Mutating a minibinder against a Flavobacterium Nudix protein

The target is a Nudix hydrolase domain-containing protein from Flavobacterium.

Target sequence: MIPVLRSSLNNQSVMDKISVDCVVFCYDEGDFKVLLVKQDKGIGRVNWGLLSSIVTNTNNTDDIVHGLLKKLNIHSTILFKQIHCSISYNMFEVRLRYYVLIDSKHYRINFASDVPVPRWFKLNDVPDLIDNHNAALDFCLYDLKRFMEKKI

Starting binder: SMNLKQILRKIRELEAKKGGGEPPKISLEDLEQEDDDDDGDDELDKEIKRLKKEAKEWIRLFKKELN

The two are predicted to dock like this:
């Protein structure tokens, strides 16, 4: 038998789950904000994280992200970037990281019942996030600054 | 160097040390309008001023991008 084929893939974390995370930035009411999503029904504790989805049925993960934005009634972006992937061997998981910058002055958040409850947070008010999402947010902020500094 | 989220959090922490009370929430508009040439030479005051200068640079870049 070749349990070796199955067991020799100790990097099964890559094969168990591929997900996208998207940091959505906006400028609203004179402040920069990040869209966070309540991650579960948590007993007694609210857990916040980034807009996320499992990658299924696609040759293009950008389409997953555009679909998430569409569910939020976000149809255009000032910036849309895929920046990197992260691999968690102990969670058997690959996460593709995106960020977008939108002008949300007139956007209203609309939610289908299958989307966790989102909320805009001022950067100063961002709580501790689940998983590696704090680091993802920090990396996206650095990348955004570098991108803006290169524009003359 | 720190990103804007880290900068704002650090300013809030340092201002809490000075005041001993809950610091006010920091908005980017308030930061932009702050222009105190304080003659204080407290190490906390100097560090807060430095961090606010960095935050103002972030604000400038963001506003330029949104033009």
């Amino acid at each position: 038998m070749i349990p070796v084929l199955r067991s020799s893939l100790n990097n099964q974390s890559v094969m168990d789950k591929i997900s996208v995370d998207c940091v959505v930035f906006c400028y609203d009411e004179g402040d920069f904000k990040v869209l966070l999503v309540k991650q579960d029904k948590g007993i007694g504790r609210v857990n916040w994280g980034l807009l996320s989805s499992i990658v299924t049925n696609t040759n293009n993960t950008d389409d997953i992200v555009h679909g998430l934005l569409k569910k939020l009634n976000i149809h255009s972006t000032i910036l849309f970037k895929q920046i990197h992937c992260s691999i968690s061997y102990n969670m058997f998981e690959v996460r593709l990281r995106y960020y977008v910058l939108i002008d949300s002055k007139h956007y209203r958040i609309n939610f289908a019942s299958d989307v966790p409850v989102p909320r805009w947070f001022k950067l100063n008010d961002v709580p501790d996030l689940i998983d590696n999402h704090n680091a993802a947010l920090d990396f996206c902020l650095y990348d955004l600054k570098r991108f803006m500094e290169k524009k003359i | 160097s720190m990103n804007l989220k880290q900068i704002l959090r650090k300013i809030r922490e340092l201002e809490a040390k000075k005041g001993g009370g809950e610091p006010p929430k920091i908005s980017l508009e308030d930061l932009e309008q702050e222009d105190d040439d304080d003659d204080g030479d407290d190490e906390l005051d100097k560090e807060i001023k430095r961090l606010k200068k960095e935050a103002k640079e972030w604000i400038r870049l963001f506003k330029k991008e949104l033009n």

No experiment stands behind these structures or binding outcomes; all are computed predictions.

Trial 1. Is the effect of the binder mutations S27T and E65V on affinity enhancing, neutral or detrimental?

Result: Predicted to be enhancing, and both carry forward. In the binder's third helix, valine 65 gives up glutamate's salt bridge to target K151 but stays against target M148, a nonpolar neighbor that may suit it better. Loop residue 27 only grazes the target before and after. Neither mutation can be credited alone.

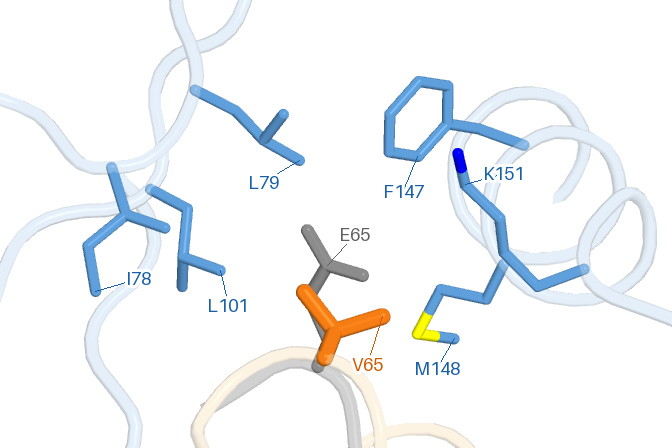
E65V near target F147, M148 and K151, with the old side chain gray, the new one orange and target residues blue. Each close-up shows one of several predicted models, with close polar atoms joined by dashes; the text goes by what most predictions agree on, which may be fewer bonds.

Trial 2. What do I26L and L44I mean for target engagement?

Result: Probably no change in modelled engagement, so neither is kept. Binder loop residue 26 hydrogen-bonds to target N124 through its backbone, which leucine does just as isoleucine did. Position 44, in the third helix, has no lasting contact with the target either way.

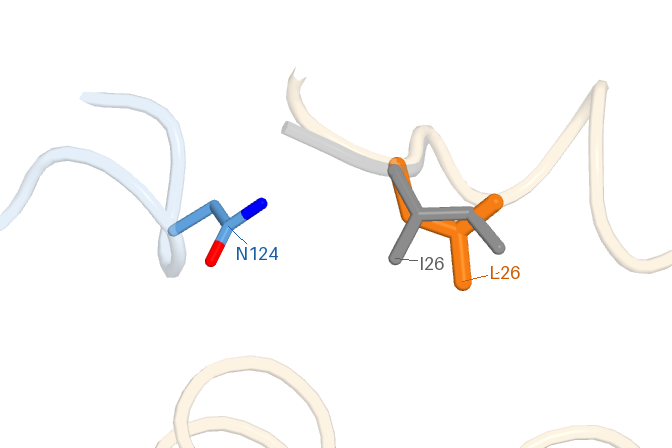
I26L beside target N124.

Trial 3. On a budget that covers only variants that improve binding, does L61Q with L66M qualify?

Result: It doesn't; predicted binding goes down. In the third helix, glutamine 61 keeps target M148 but trades K145 and E149 for I152. Methionine 66 keeps target L101 and leaves Y27 for I78 and D103. Neighboring binder residues gain packing, but putting a polar amide against M148 may cost more than that returns.

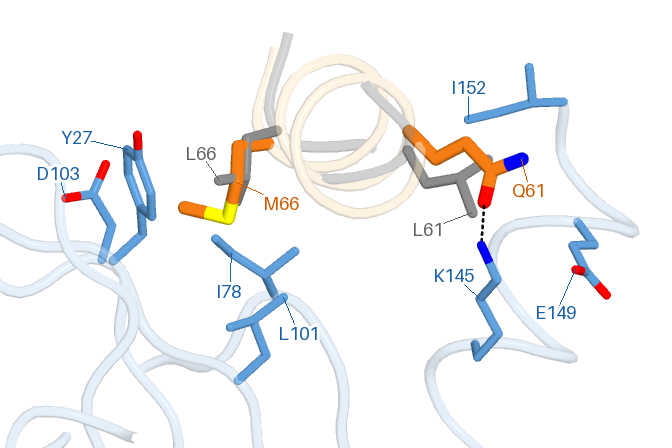
L61Q and L66M among target Y27, I78, L101, K145, E149 and I152.

Trial 4. What happens to binding when the binder carries L8V and L61R?

Result: Binding is predicted to deteriorate sharply. In the best design so far, first-helix L8 rests on target N124, and binder L61 lies against target K145, M148 and E149. The variant cannot be placed reliably, so its contacts are unknown. Arginine's charge may be unwelcome near K145, or the shorter valine may lose its reach.

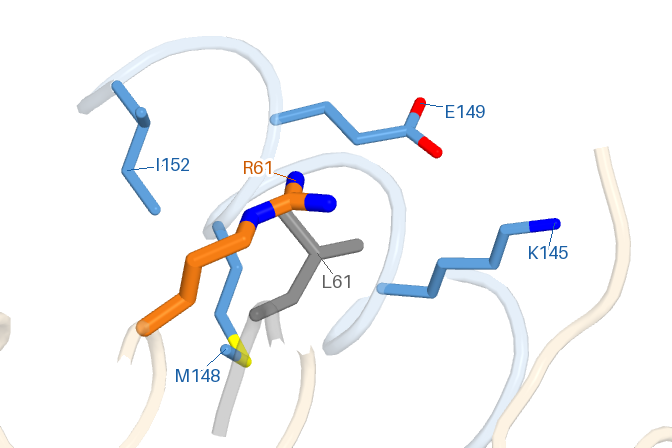
L61R with target K145, M148, E149 and I152.

Trial 5. With N3A and W58F, does the binder become more or less sticky toward the target?

Result: Far less sticky, by prediction, with no dependable bound arrangement. Binder N3, in the opening loop, normally hydrogen-bonds to target D138 and touches L141, while third-helix W58 spans target L141, K145 and M148. Alanine cannot make that side-chain bond and phenylalanine covers less surface, so either could be responsible.

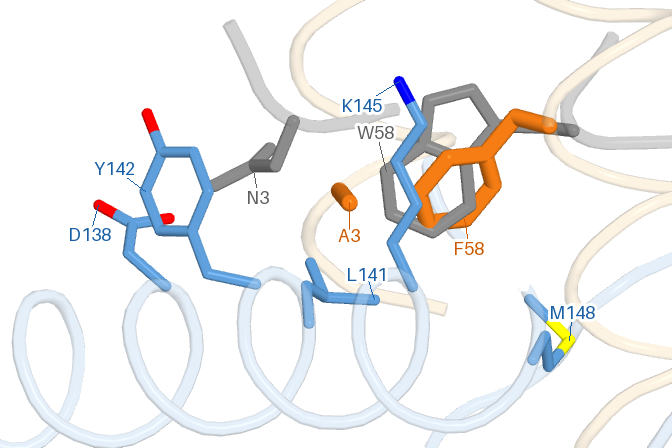
N3A and W58F laid onto the earlier design's pose, near target D138, L141, K145 and M148.

Trial 6. Does binding survive D30E and I59L intact?

Result: Yes, and it is predicted to improve, so both join the best design so far. In the third helix, leucine 59 settles against target Y27, which isoleucine only brushed; its different branching may fit the ring better. Binder position 30, in the second helix, makes no stable contact as either acid. Elsewhere, binder R9 and L28 gain hydrogen bonds to the backbones of target V126 and G30, and binder T27 meets target D31, while binder K25 and I26 let go of target N124.

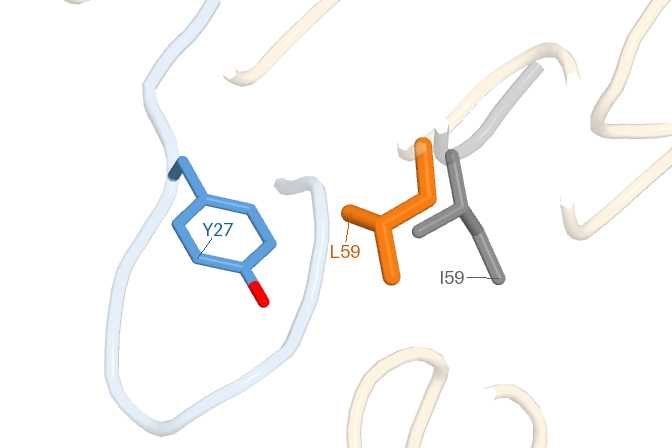
I59L beside target Y27.

Trial 7. How should the effect of Q6Y and W58D on affinity be classified?

Result: Strongly detrimental in the prediction, which finds no trustworthy placement. The mutations replace a first-helix glutamine that hydrogen-bonds to target Y142 and the tryptophan that covers target L141, K145 and M148. A small, charged aspartate is plausibly a poor match for that largely greasy patch.

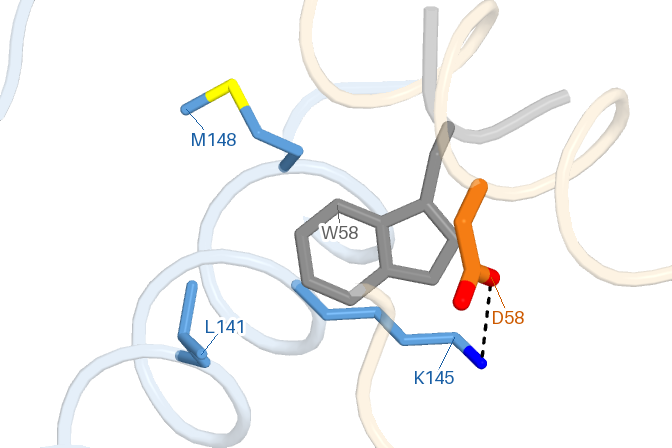
W58D with target L141, K145 and M148.

Trial 8. What consequence would you expect for engagement from W58I and L61F?

Result: Much weaker predicted engagement. Of tryptophan's target partners, isoleucine 58 retains only M148. Phenylalanine 61 also keeps M148, swapping target I152 for F147 and K151. The binder shifts, losing its K25 salt bridge to target D125 and its T27 and L28 contacts with target D31. A ring at 61 apparently does not replace the one at 58.

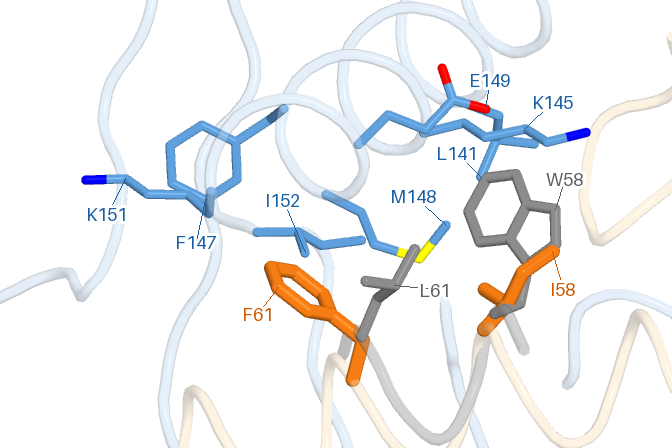
W58I and L61F among target L141, K145, F147, M148, K151 and I152.

Trial 9. If only better binders earn a place in the budget, does K5L with L66F qualify?

Result: It doesn't; computed binding falls steeply. In the first helix, leucine 5 keeps target L137 and adds L123, but forfeits lysine's salt bridge to target D138. Phenylalanine 66 keeps target Y27 and adds I78 and L101. The lost charge pair, along with hydrogen bonds lost to target G30 and Y27, may outweigh the extra packing.

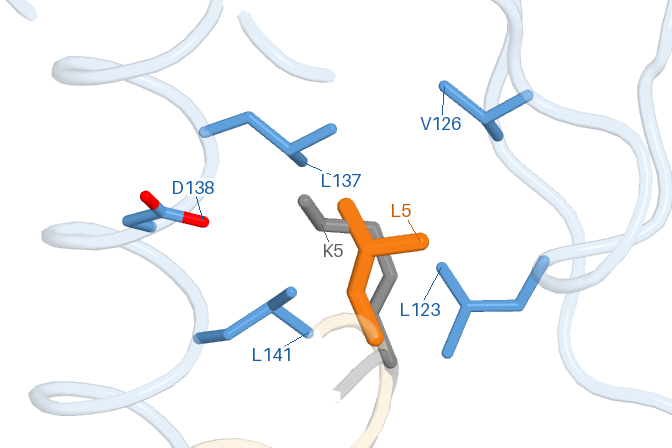
K5L near target L123, L137 and D138.

Trial 10. What becomes of binding when the binder carries N3P and W58Y?

Result: It is expected to deteriorate greatly. Proline 3 touches target D138 but loses asparagine's hydrogen bond to it, as well as the packing against target L141 and Y142. Tyrosine 58 holds only target K145, leaving L141 and M148. Binder Q6 picks up a hydrogen bond to D138, evidently too little to compensate.

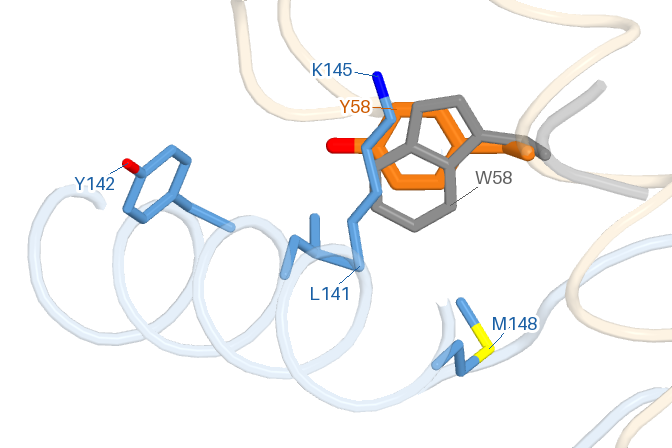
W58Y with target L141, Y142, K145 and M148.

Trial 11. Do N3Y and T27K change how sticky the binder is?

Result: Yes, it is modelled as far less sticky, and no convincing complex emerges. In the best design so far, N3 bonds to target D138 and T27 nestles against target G30 and D31. Both replacements are larger and may not fit these sites.

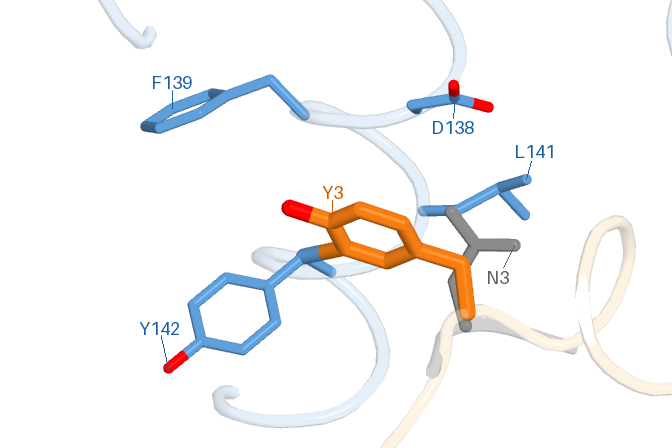
N3Y near target D138, F139, L141 and Y142.

Trial 12. Does binding come through S1P and T27S intact?

Result: No, it is predicted to weaken. The binder's first residue keeps its backbone hydrogen bond to target Y142. Serine 27, however, only skims target D31 and K122, where threonine sat against G30 and D31. Hydrogen bonds to target V126, G30 and Y27 disappear, though the one to N124 returns. Threonine's methyl group may help seat this loop, but an effect of the proline cannot be excluded.

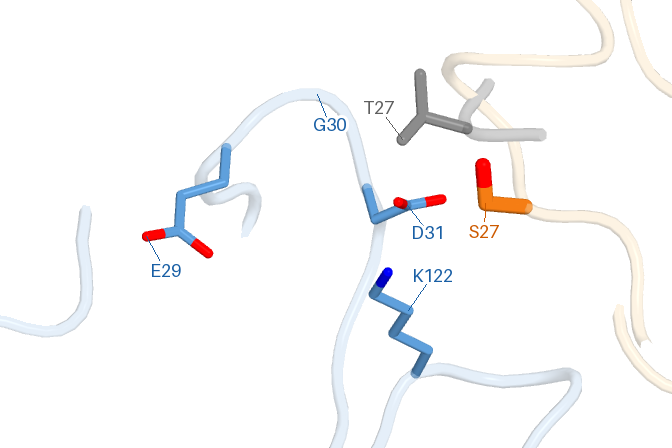
T27S with target E29, G30, D31 and K122.

Trial 13. Are N3K and E29T enhancing, neutral or detrimental for affinity?

Result: Predicted to be highly detrimental, leaving the binder's position uncertain. Binder E29, in the second helix, ordinarily hydrogen-bonds to target Y27 and pairs backbones with target G30. Threonine may be too short to reach Y27. Lysine 3 could in principle pair with target D138, but opposite charge may be no substitute for asparagine's compact geometry.

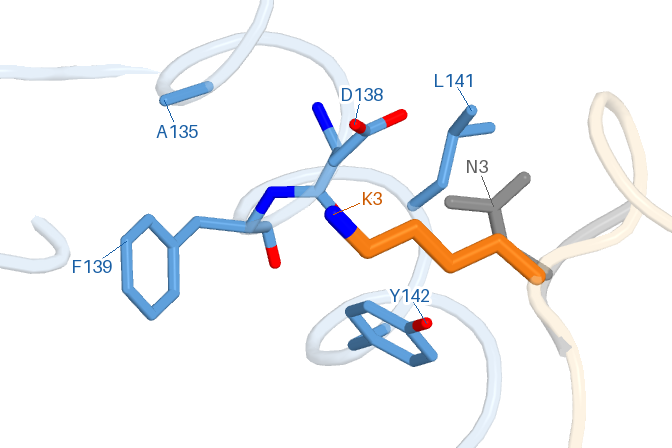
N3K laid onto the earlier design's pose, near target D138, L141 and Y142.

Trial 14. What would you predict for engagement with L28I and F62L?

Result: Probably no change in computed engagement, and neither is adopted. In the third helix, leucine 62 reaches the same target residues as phenylalanine: Y27, F32, L101 and M148. This suggests a ring is optional there. Second-helix isoleucine 28 keeps target D31 and F32 but loses the backbone bond to G30. Target Y27 gains packing from binder K63 and loses its hydrogen bond to binder E29.

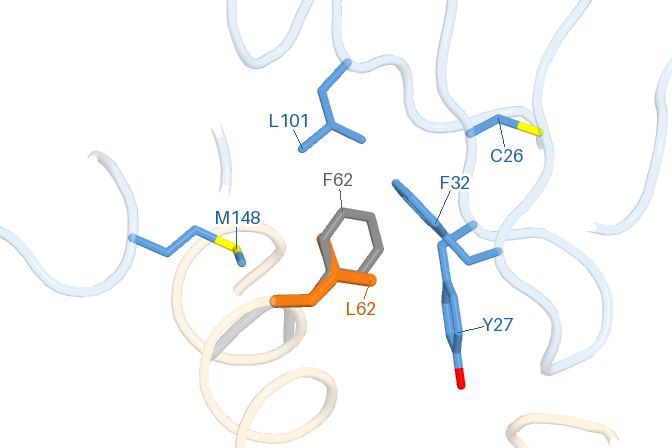
F62L among target Y27, F32, L101 and M148.

Trial 15. How does binding respond to M2Y and K5F?

Result: Predicted binding deteriorates severely, with no reliable docking arrangement. Binder M2, in the opening loop, has only a glancing contact with target Y142, whereas binder K5 lies along target L137 and forms a salt bridge with D138. Losing that charge is a likely cause, as with K5L, though the new tyrosine could contribute.

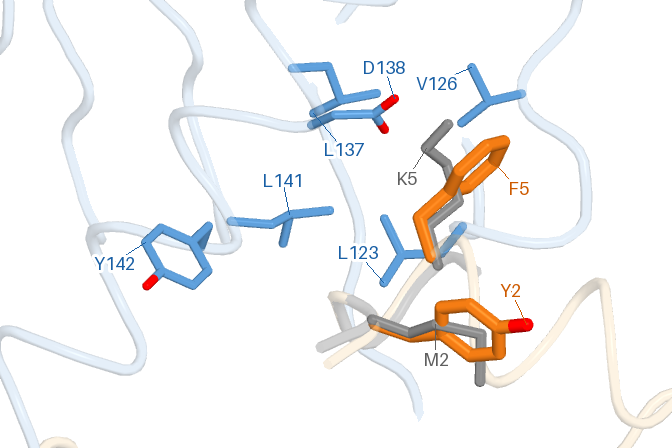
M2Y and K5F near target L123, L137, D138 and Y142.

Trial 16. With room in the budget only for improved binding, does L44I with L66I qualify?

Result: It qualifies; predicted binding goes up, and both are kept. Binder position 44 still makes no lasting contact. Isoleucine 66 leaves target Y27 and only brushes I78 and L101, while binder W58 loses target L141. These contact changes do not explain the gain.

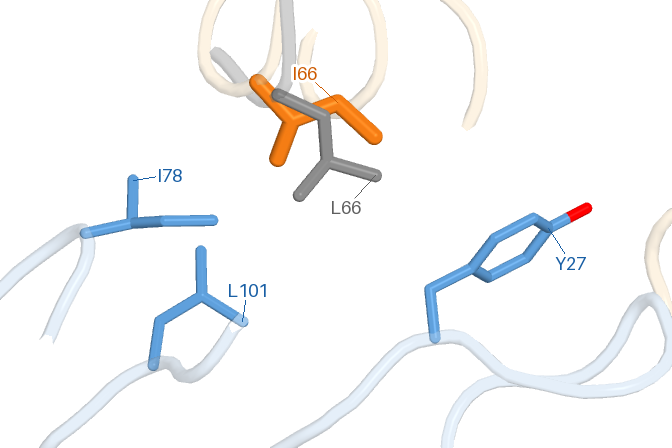
L66I with target Y27, I78 and L101.

The overall best design carries S27T, D30E, L44I, I59L, E65V and L66I. It is predicted to bind far better than the start, with a confidently modelled interface.

Final binder: SMNLKQILRKIRELEAKKGGGEPPKITLEELEQEDDDDDGDDEIDKEIKRLKKEAKEWLRLFKKVIN

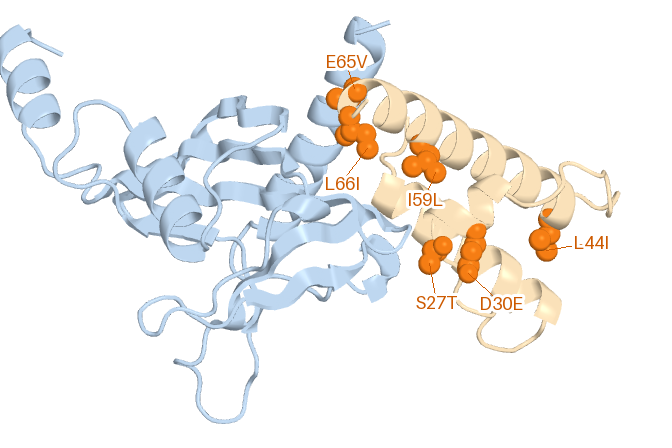
The whole final complex, with the target pale blue, the binder pale orange and side chains that differ from the start as orange spheres.

What does this target want? Because the mutations come in pairs, lessons about single positions are inferences. At the binder's front end, the predictions favor polar partners for target D138: asparagine at 3 for a hydrogen bond and lysine at 5 for a salt bridge. In the middle, they favor threonine at 27 and leucine or isoleucine at 28 along target G30 to F32, with glutamate at 29 reaching target Y27.

On the third helix, they favor a nonpolar face: tryptophan at 58 over target K145 and M148, leucine at 59 against target Y27, and leucine at 61, phenylalanine or leucine at 62 and valine at 65 around target M148. Isoleucine at 66 belongs to an improved design, while methionine and phenylalanine appear only in poorer ones. The predictions argue against glutamine, arginine or phenylalanine at 61, and most strongly against replacing binder N3, K5 or W58, since every variant that does so fares far worse.